# Shaping a minibinder against thioredoxin

Our target is thioredoxin, a small redox protein that reduces disulfide bonds in other proteins. The site we are looking at consists of an exposed tryptophan, the loops around it and the start of a neighboring helix.

Here is the target: MSATIKVTDETWDAEVIQSSEPVLVDFWAEWCPPCVRIAPVLEALAGEYAGKAKIVKLNTDENPALAQKFKVMSIPVLMLFKDGQPVDSLVGAHPKPAITGMLNKAL

And here is the starting minibinder, 80 residues long: GYSRAARRVIRDMLAALRMMFRAPGYEPSADDVRQSLLFLARRERRLSDEDLSRFERLIEAAESSAELREVVRELMREAQ

The predicted pose of the binder on its target:
């Protein structure tokens, strides 16, 4: 079973906005090779941060309005939400230490 | 010209390129761009074998990300 959570227009509020934990949102698409390459790293981190932070995936082809709302102009983007607000982001592909560094600051 | 399916593929390719090249300081590799474009062409089930083969030949022949972008721009011009 995947440790990352798929989110859509319908589940966004419940999974991201109403979350009591920080939420790392992966904005991705299937045609995006760097997006696909970071997926295993995010799966491992989702397991590692269970109970501390959620890691969710938003497919921008399937949910373009959310990508537009948060001004995602390129992918991949990892955007960190806390208390329903975006608080940090990484634009482009980044190694695991950059991602864990961002997550740890929000804990 | 091009069928509706081929036009859809070309529009999807152009949109994907905009997303890949928008970030300052990031330049997608030719391999990443090629993979993206081939994925989009192969995903369209209504694309004729002739059009798919032509798109694949053009994408495979390009040697750089800049050449791949020009392939898509030329396809868009032909579709107009």
């Amino acid at each position: 079973m995947s440790a990352t959570i798929k989110v859509t227009d319908e589940t966004w509020d419940a999974e991201v906005i109403q979350s009591s934990e920080p939420v790392l949102v992966d904005f991705w698409a299937e045609w995006c090779p760097p997006c696909v390459r970071i997926a295993p790293v995010l799966e491992a981190l989702a397991g590692e941060y269970a109970g501390k932070a959620k890691i969710v995936k938003l497919n921008t082809d399937e949910n373009p309005a959310l990508a537009q709302k948060f001004k995602v102009m390129s992918i991949p983007v990892l955007m960190l939400f806390k208390d329903g607000q975006p608080v940090d982001s990484l634009v482009g592909a980044h190694p695991k230490p950059a991602i864990t560094g961002m997550l740890n600051k929000a804990l | 010209g091009y069928s509706r399916a081929a036009r859809r593929v070309i529009r999807d390719m152009l949109a994907a390129l905009r997303m890949m090249f928008r970030a300052p300081g990031y330049e997608p590799s030719a391999d990443d761009v090629r993979q993206s474009l081939l994925f989009l062409a192969r995903r369209e089930r209504r694309l004729s074998d002739e059009d798919l083969s032509r798109f694949e030949r053009l994408i495979e022949a390009a040697e750089s990300s800049a050449e791949l972008r020009e392939v898509v721009r030329e396809l868009m011009r032909e579709a107009q």

Nothing here is measured in a lab: every structure and every effect is a computed prediction.

In the starting model, the binder's first two helices gather around target Trp31, with salt bridges to target Arg37 and Asp61 on the flanks. Each candidate is made from the best design so far, which we call the parent, and mutations are always in the binder.

## Around the target's tryptophan

We begin with Ala16Tyr in helix 1, where the alanine rests against target Trp31. With this mutation, the binder is predicted to hold the target far less firmly. No reliable pose emerges, and we can suspect that a tyrosine ring has no room where a methyl group fits.

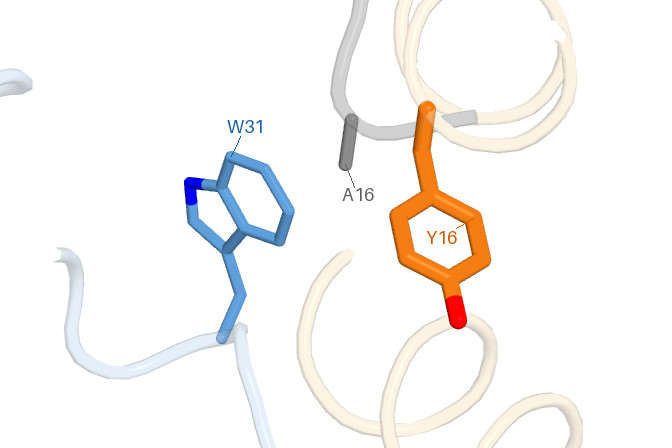
Ala16Tyr beside target Trp31, with the old side chain in gray, the new one in orange and the target's residues in blue. Each close-up shows one of several predicted models, with close polar atoms joined by dashes; the text follows the consensus of the predictions, so the two can differ.

Next comes Met19Asn/Ala23Phe. Met19, in helix 1, lies across target Trp31, Met73, Ser74 and Ile75, while Ala23, in the following loop, grazes target Ser74. With this pair, the binder is expected to bind much less tightly. Its placement becomes uncertain. Lost nonpolar contact or added bulk could be responsible, and we cannot separate them.

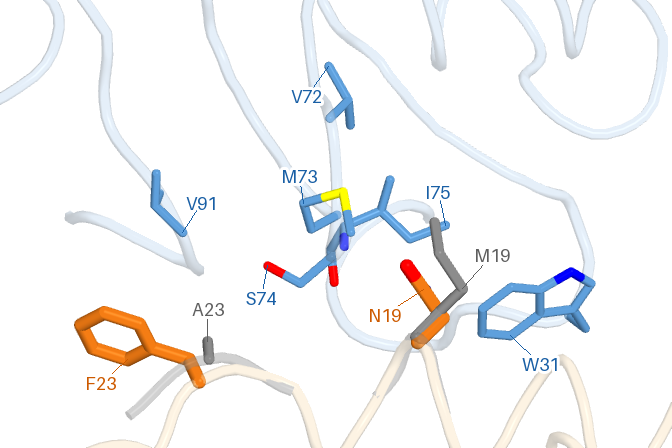
Met19Asn/Ala23Phe laid onto the parent's pose, near target Trp31, Met73, Ser74, Ile75 and Val91.

Over on helix 2, Phe39Asn replaces a ring that leans on target Glu30 and Trp31. This mutation likely disfavors complex formation, and strongly. The model settles on no convincing arrangement, perhaps because a short polar amide cannot cover the tryptophan as an aromatic ring does.

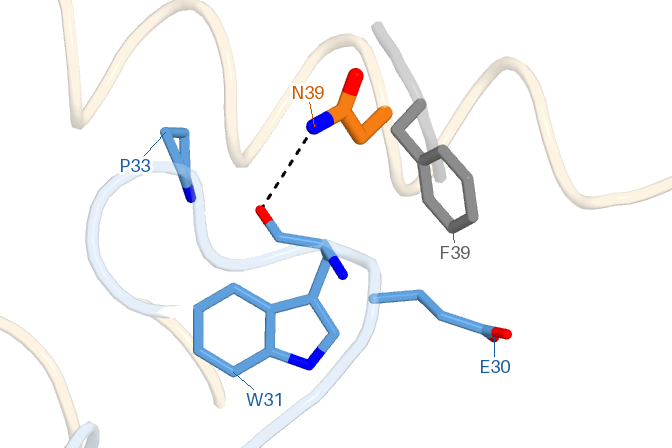
Phe39Asn with target Glu30, Trp31 and Pro33.

## The rim and the outer surface

Now consider Ala15Arg, at a helix 1 position with no lasting target contact. With it applied, binding is presumably enhanced. The arginine forms a salt bridge with target Asp61, already the partner of binder Arg43, so the gain plausibly comes from a long, positive side chain reaching an acidic spot. This candidate becomes the parent.

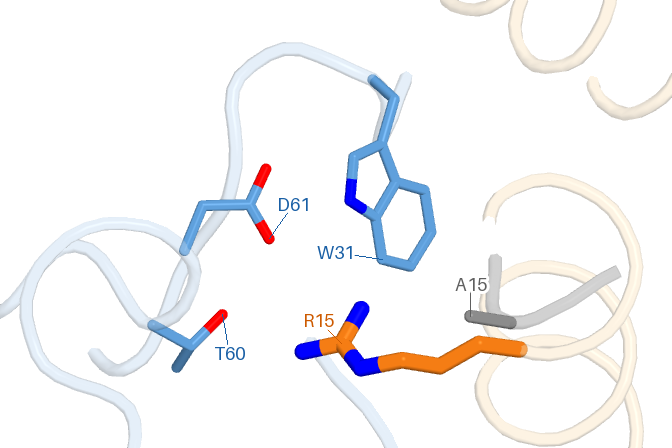
Ala15Arg with target Trp31, Thr60 and Asp61.

Glu50Ala removes a charge from helix 3, at a position that does not engage the target. Versus the parent, it binds about equally well in the prediction. The alanine makes no contact either, which probably explains the indifference, and we keep Glu50.

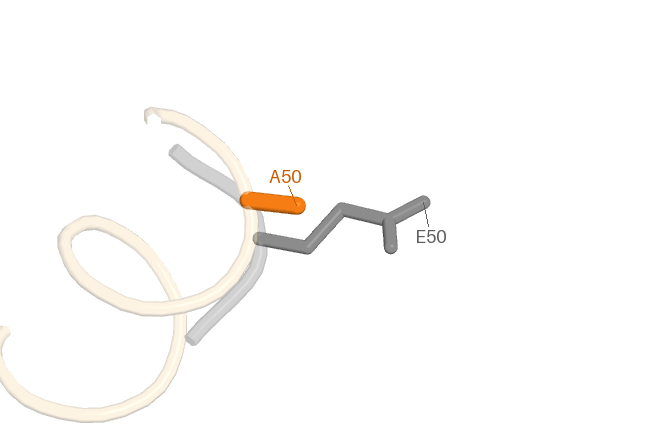
Glu50Ala, with no target residue near enough to draw.

## Where helix 1 meets the target

We return to the alanine against target Trp31, this time with Ala16Ile. Against the parent, this is predicted to leave us a far poorer binder. Isoleucine still touches the tryptophan, but binder Met19 loses target Met73 and Ser74, and binder Leu40 loses Trp31. The branched side chain seems to wedge its neighbors away, so keeping a local contact can cost others.

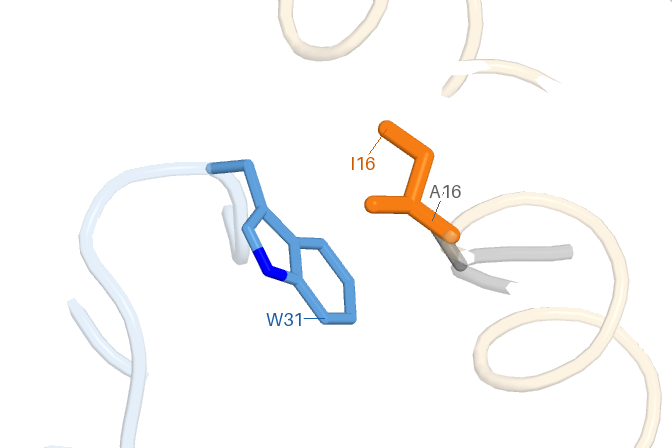
Ala16Ile against target Trp31.

Met19Ile changes the residue that spans target Trp31 and the loop from Met73 to Ile75. With it, the modelled binder holds the target far less firmly. The pose shifts, and Ile19 meets target Pro33 instead. Hydrophobicity alone is apparently not enough, since isoleucine lacks methionine's reach and flexibility.

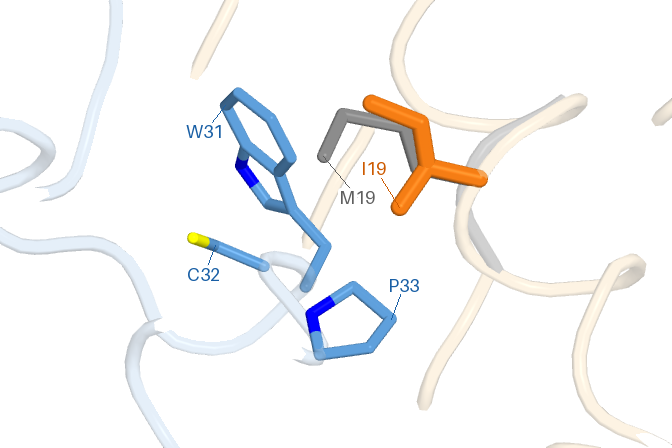
Met19Ile with target Trp31, Cys32 and Pro33, the old binder laid onto the new pose.

Arg15Glu reverses the charge of the side chain paired with target Asp61. With this mutation, the binder is expected to bind less tightly. Glutamate finds no steady partner. Losing the salt bridge is the simplest explanation, and repulsion between the acids may add to it.

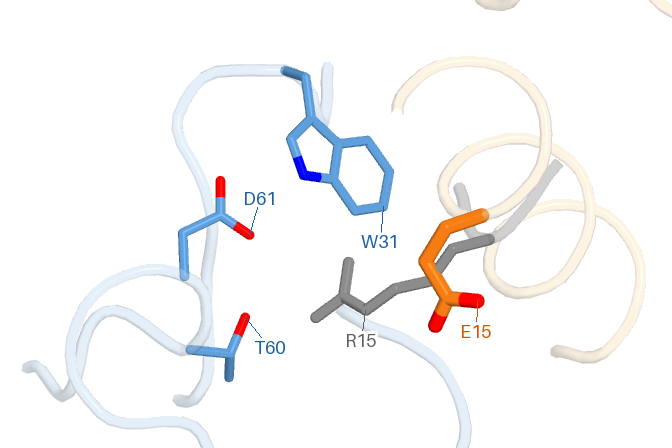
Arg15Glu near target Trp31, Thr60 and Asp61.

## Across the site to the target's helix

Arg15Val/Tyr26Trp replaces that same partner of target Asp61, along with a loop tyrosine that only brushes target Pro34. The combination likely disfavors complex formation. Trp26 now sits against the proline, but Val15 has no stable contact. The missing bridge would fit what we saw with glutamate, although the tryptophan's own effect remains unknown.

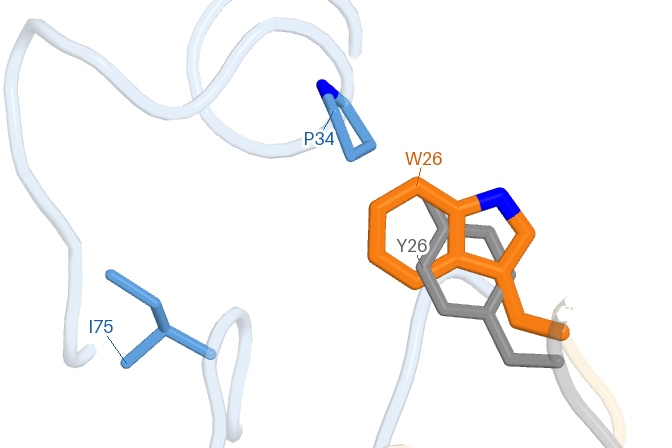
The Tyr26Trp half of the pair, with target Pro34 and Ile75.

In Ala16Leu/Asp32Trp, we change the alanine on target Trp31 and a helix 2 aspartate that touches target Pro33 and pairs with target Arg37. With both applied, binding is presumably much reduced. There is no trustworthy pose to inspect. Crowding at position 16 and the loss of a charge pair are both plausible causes.

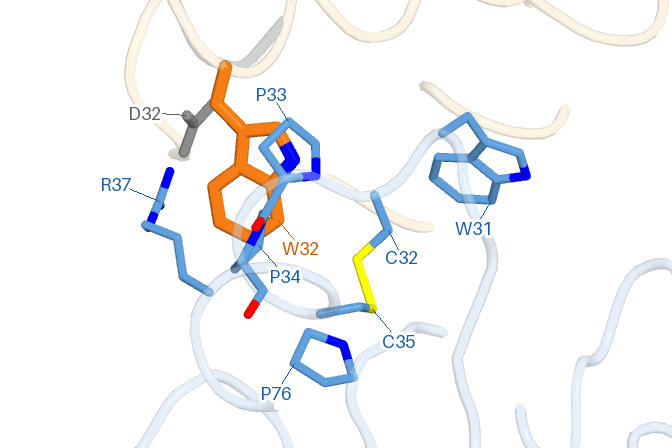
Asp32Trp laid onto the parent's pose, near target Trp31, Pro33, Pro34 and Arg37.

## Along helix 1 and into the loop

Arg4Glu reverses a charge early in helix 1, where the arginine has no regular contact with the target. Versus the parent, it is computed to bind about equally well. Glutamate also stays clear of the target, suggesting that charge matters little this far out. The parent stays as it is.

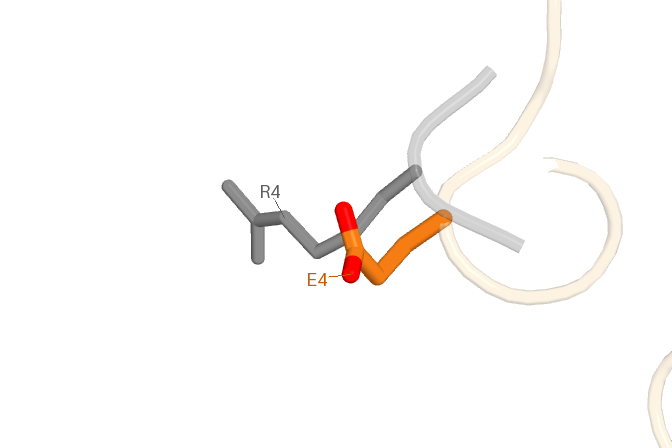
Arg4Glu, with no target residue within drawing distance.

Met19Leu puts another nonpolar residue in place of the methionine lying over target Trp31 and the Met73 to Ile75 loop. It is predicted to leave a much poorer binder than the parent. No dependable pose is found. Taken with isoleucine, leucine suggests that this spot needs a long, unbranched chain.

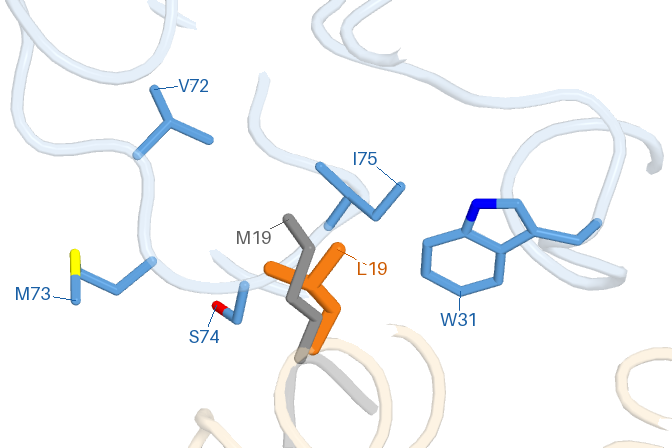
Met19Leu laid onto the parent's pose, with target Trp31 and Val72 through Ile75.

Ala23Met lengthens a loop residue that, in this parent, skims target Ser74 and Val91. With it, the binder is predicted to hold the target about as firmly as before. Met23 reaches target Ile75 and Gly92, while binder Met19 lets go of target Met73. Gain and loss may cancel, and the mutation is not carried forward.

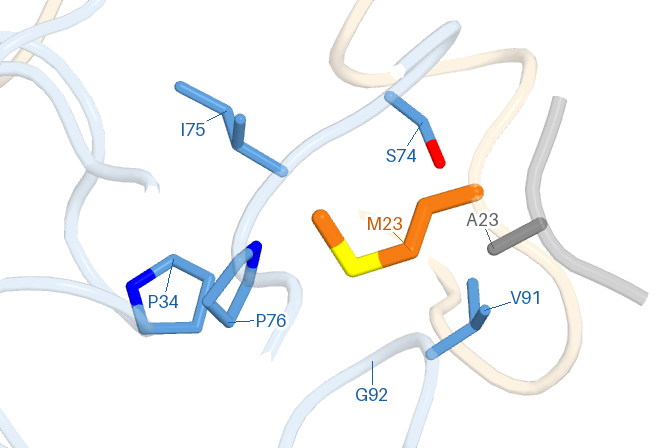
Ala23Met among target Ser74, Ile75, Val91 and Gly92.

## Helix 2 and its approach

Asp32Gln puts a neutral amide where the aspartate meets target Pro33 and bridges to target Arg37. With this mutation, the binder is expected to bind far less tightly. The model cannot place it with confidence. Because this is a single change, it points to the aspartate itself, probably its negative charge, though glutamate-like length may also fit badly.

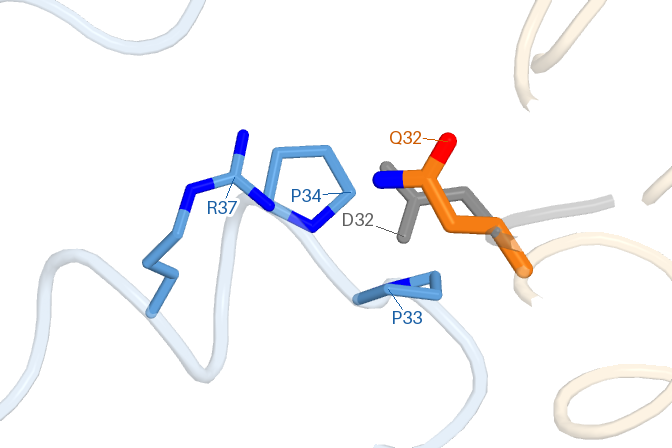
Asp32Gln with target Pro33, Pro34 and Arg37.

Ser29Pro sits in the loop leading into helix 2, where the serine makes no persistent target contact. This mutation likely favors complex formation. Proline makes no such contact either, so the contacts do not explain the gain. One possibility is that its ring stiffens the loop and helps position the helix. This candidate is our new parent.

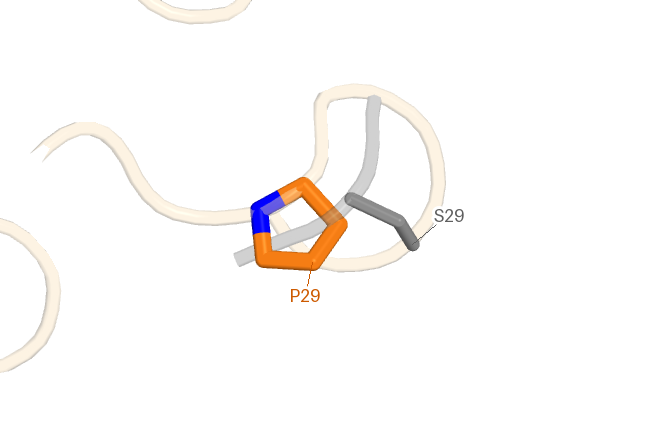
Ser29Pro, with no target residue close enough to show.

Arg22Ala/Ser36Ala trims a side chain on each interface helix. Arg22 lies against target Ser74 in this parent, while Ser36 touches target Trp31 and hydrogen-bonds to its backbone. With both applied, binding is presumably enhanced, and we keep the pair. Ala22 only brushes target Met73 and Ser74, and Ala36 stays against the tryptophan without the hydrogen bond. Alanine may stabilize the helices or better suit the nonpolar surroundings, but we cannot credit either mutation alone.

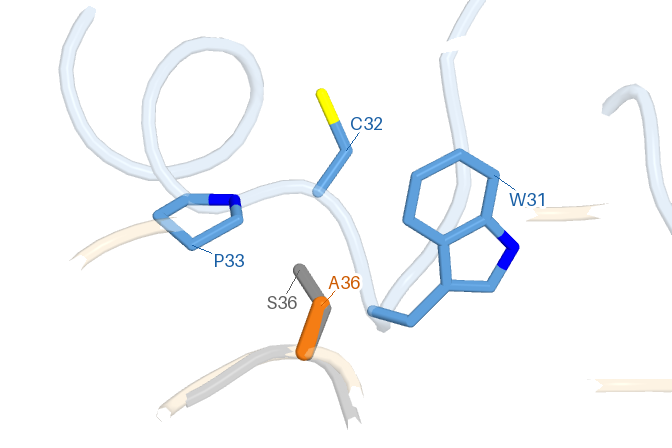
The Ser36Ala half of the pair, with target Trp31, Cys32 and Pro33.

## The whole interface

That last candidate is the best overall. It carries Ala15Arg/Arg22Ala/Ser29Pro/Ser36Ala, has a confidently modelled interface, and is predicted to bind far better than the starting design.

Here is its sequence: GYSRAARRVIRDMLRALRMMFAAPGYEPPADDVRQALLFLARRERRLSDEDLSRFERLIEAAESSAELREVVRELMREAQ

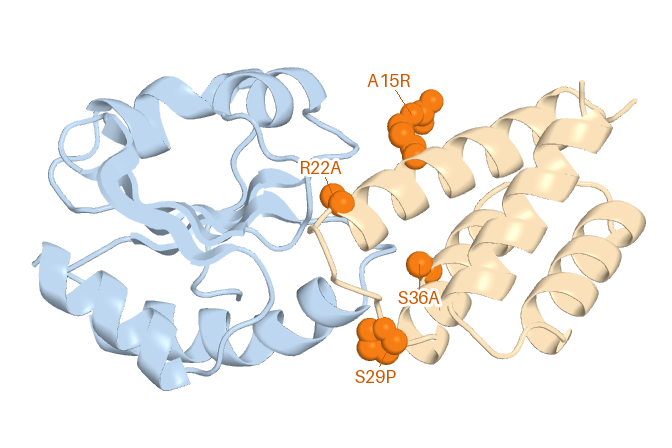
The final complex, with the target in pale blue, the binder in pale orange and the side chains that differ from the start as orange spheres.

So what does thioredoxin want from a binder? The predictions favor a close, nonpolar fit around target Trp31: small alanines at binder positions 16 and 36, the ring of Phe39, and Met19 stretching across to target Ser74 and Ile75. Binder Met20 and Leu40 complete that cluster, although no candidate tests them.

At the edges, they favor complementary charge. Binder Asp32 pairs with target Arg37 and joins binder Gln35 against target Pro33, while binder Arg43 pairs with target Asp61. Arginine is also preferred at position 15, though its bridge is not among the final model's main contacts. Proline at 29 is favored without touching the target, as are alanines at 22 and 36 taken together.

The predictions argue against enlarging position 16, putting a branched side chain at 19, trading the ring at 39 for a small polar group, or giving up the charges at 15 and 32. The distant charge changes at 4 and 50 make little predicted difference, and a new contact, as at 23, need not bring a gain.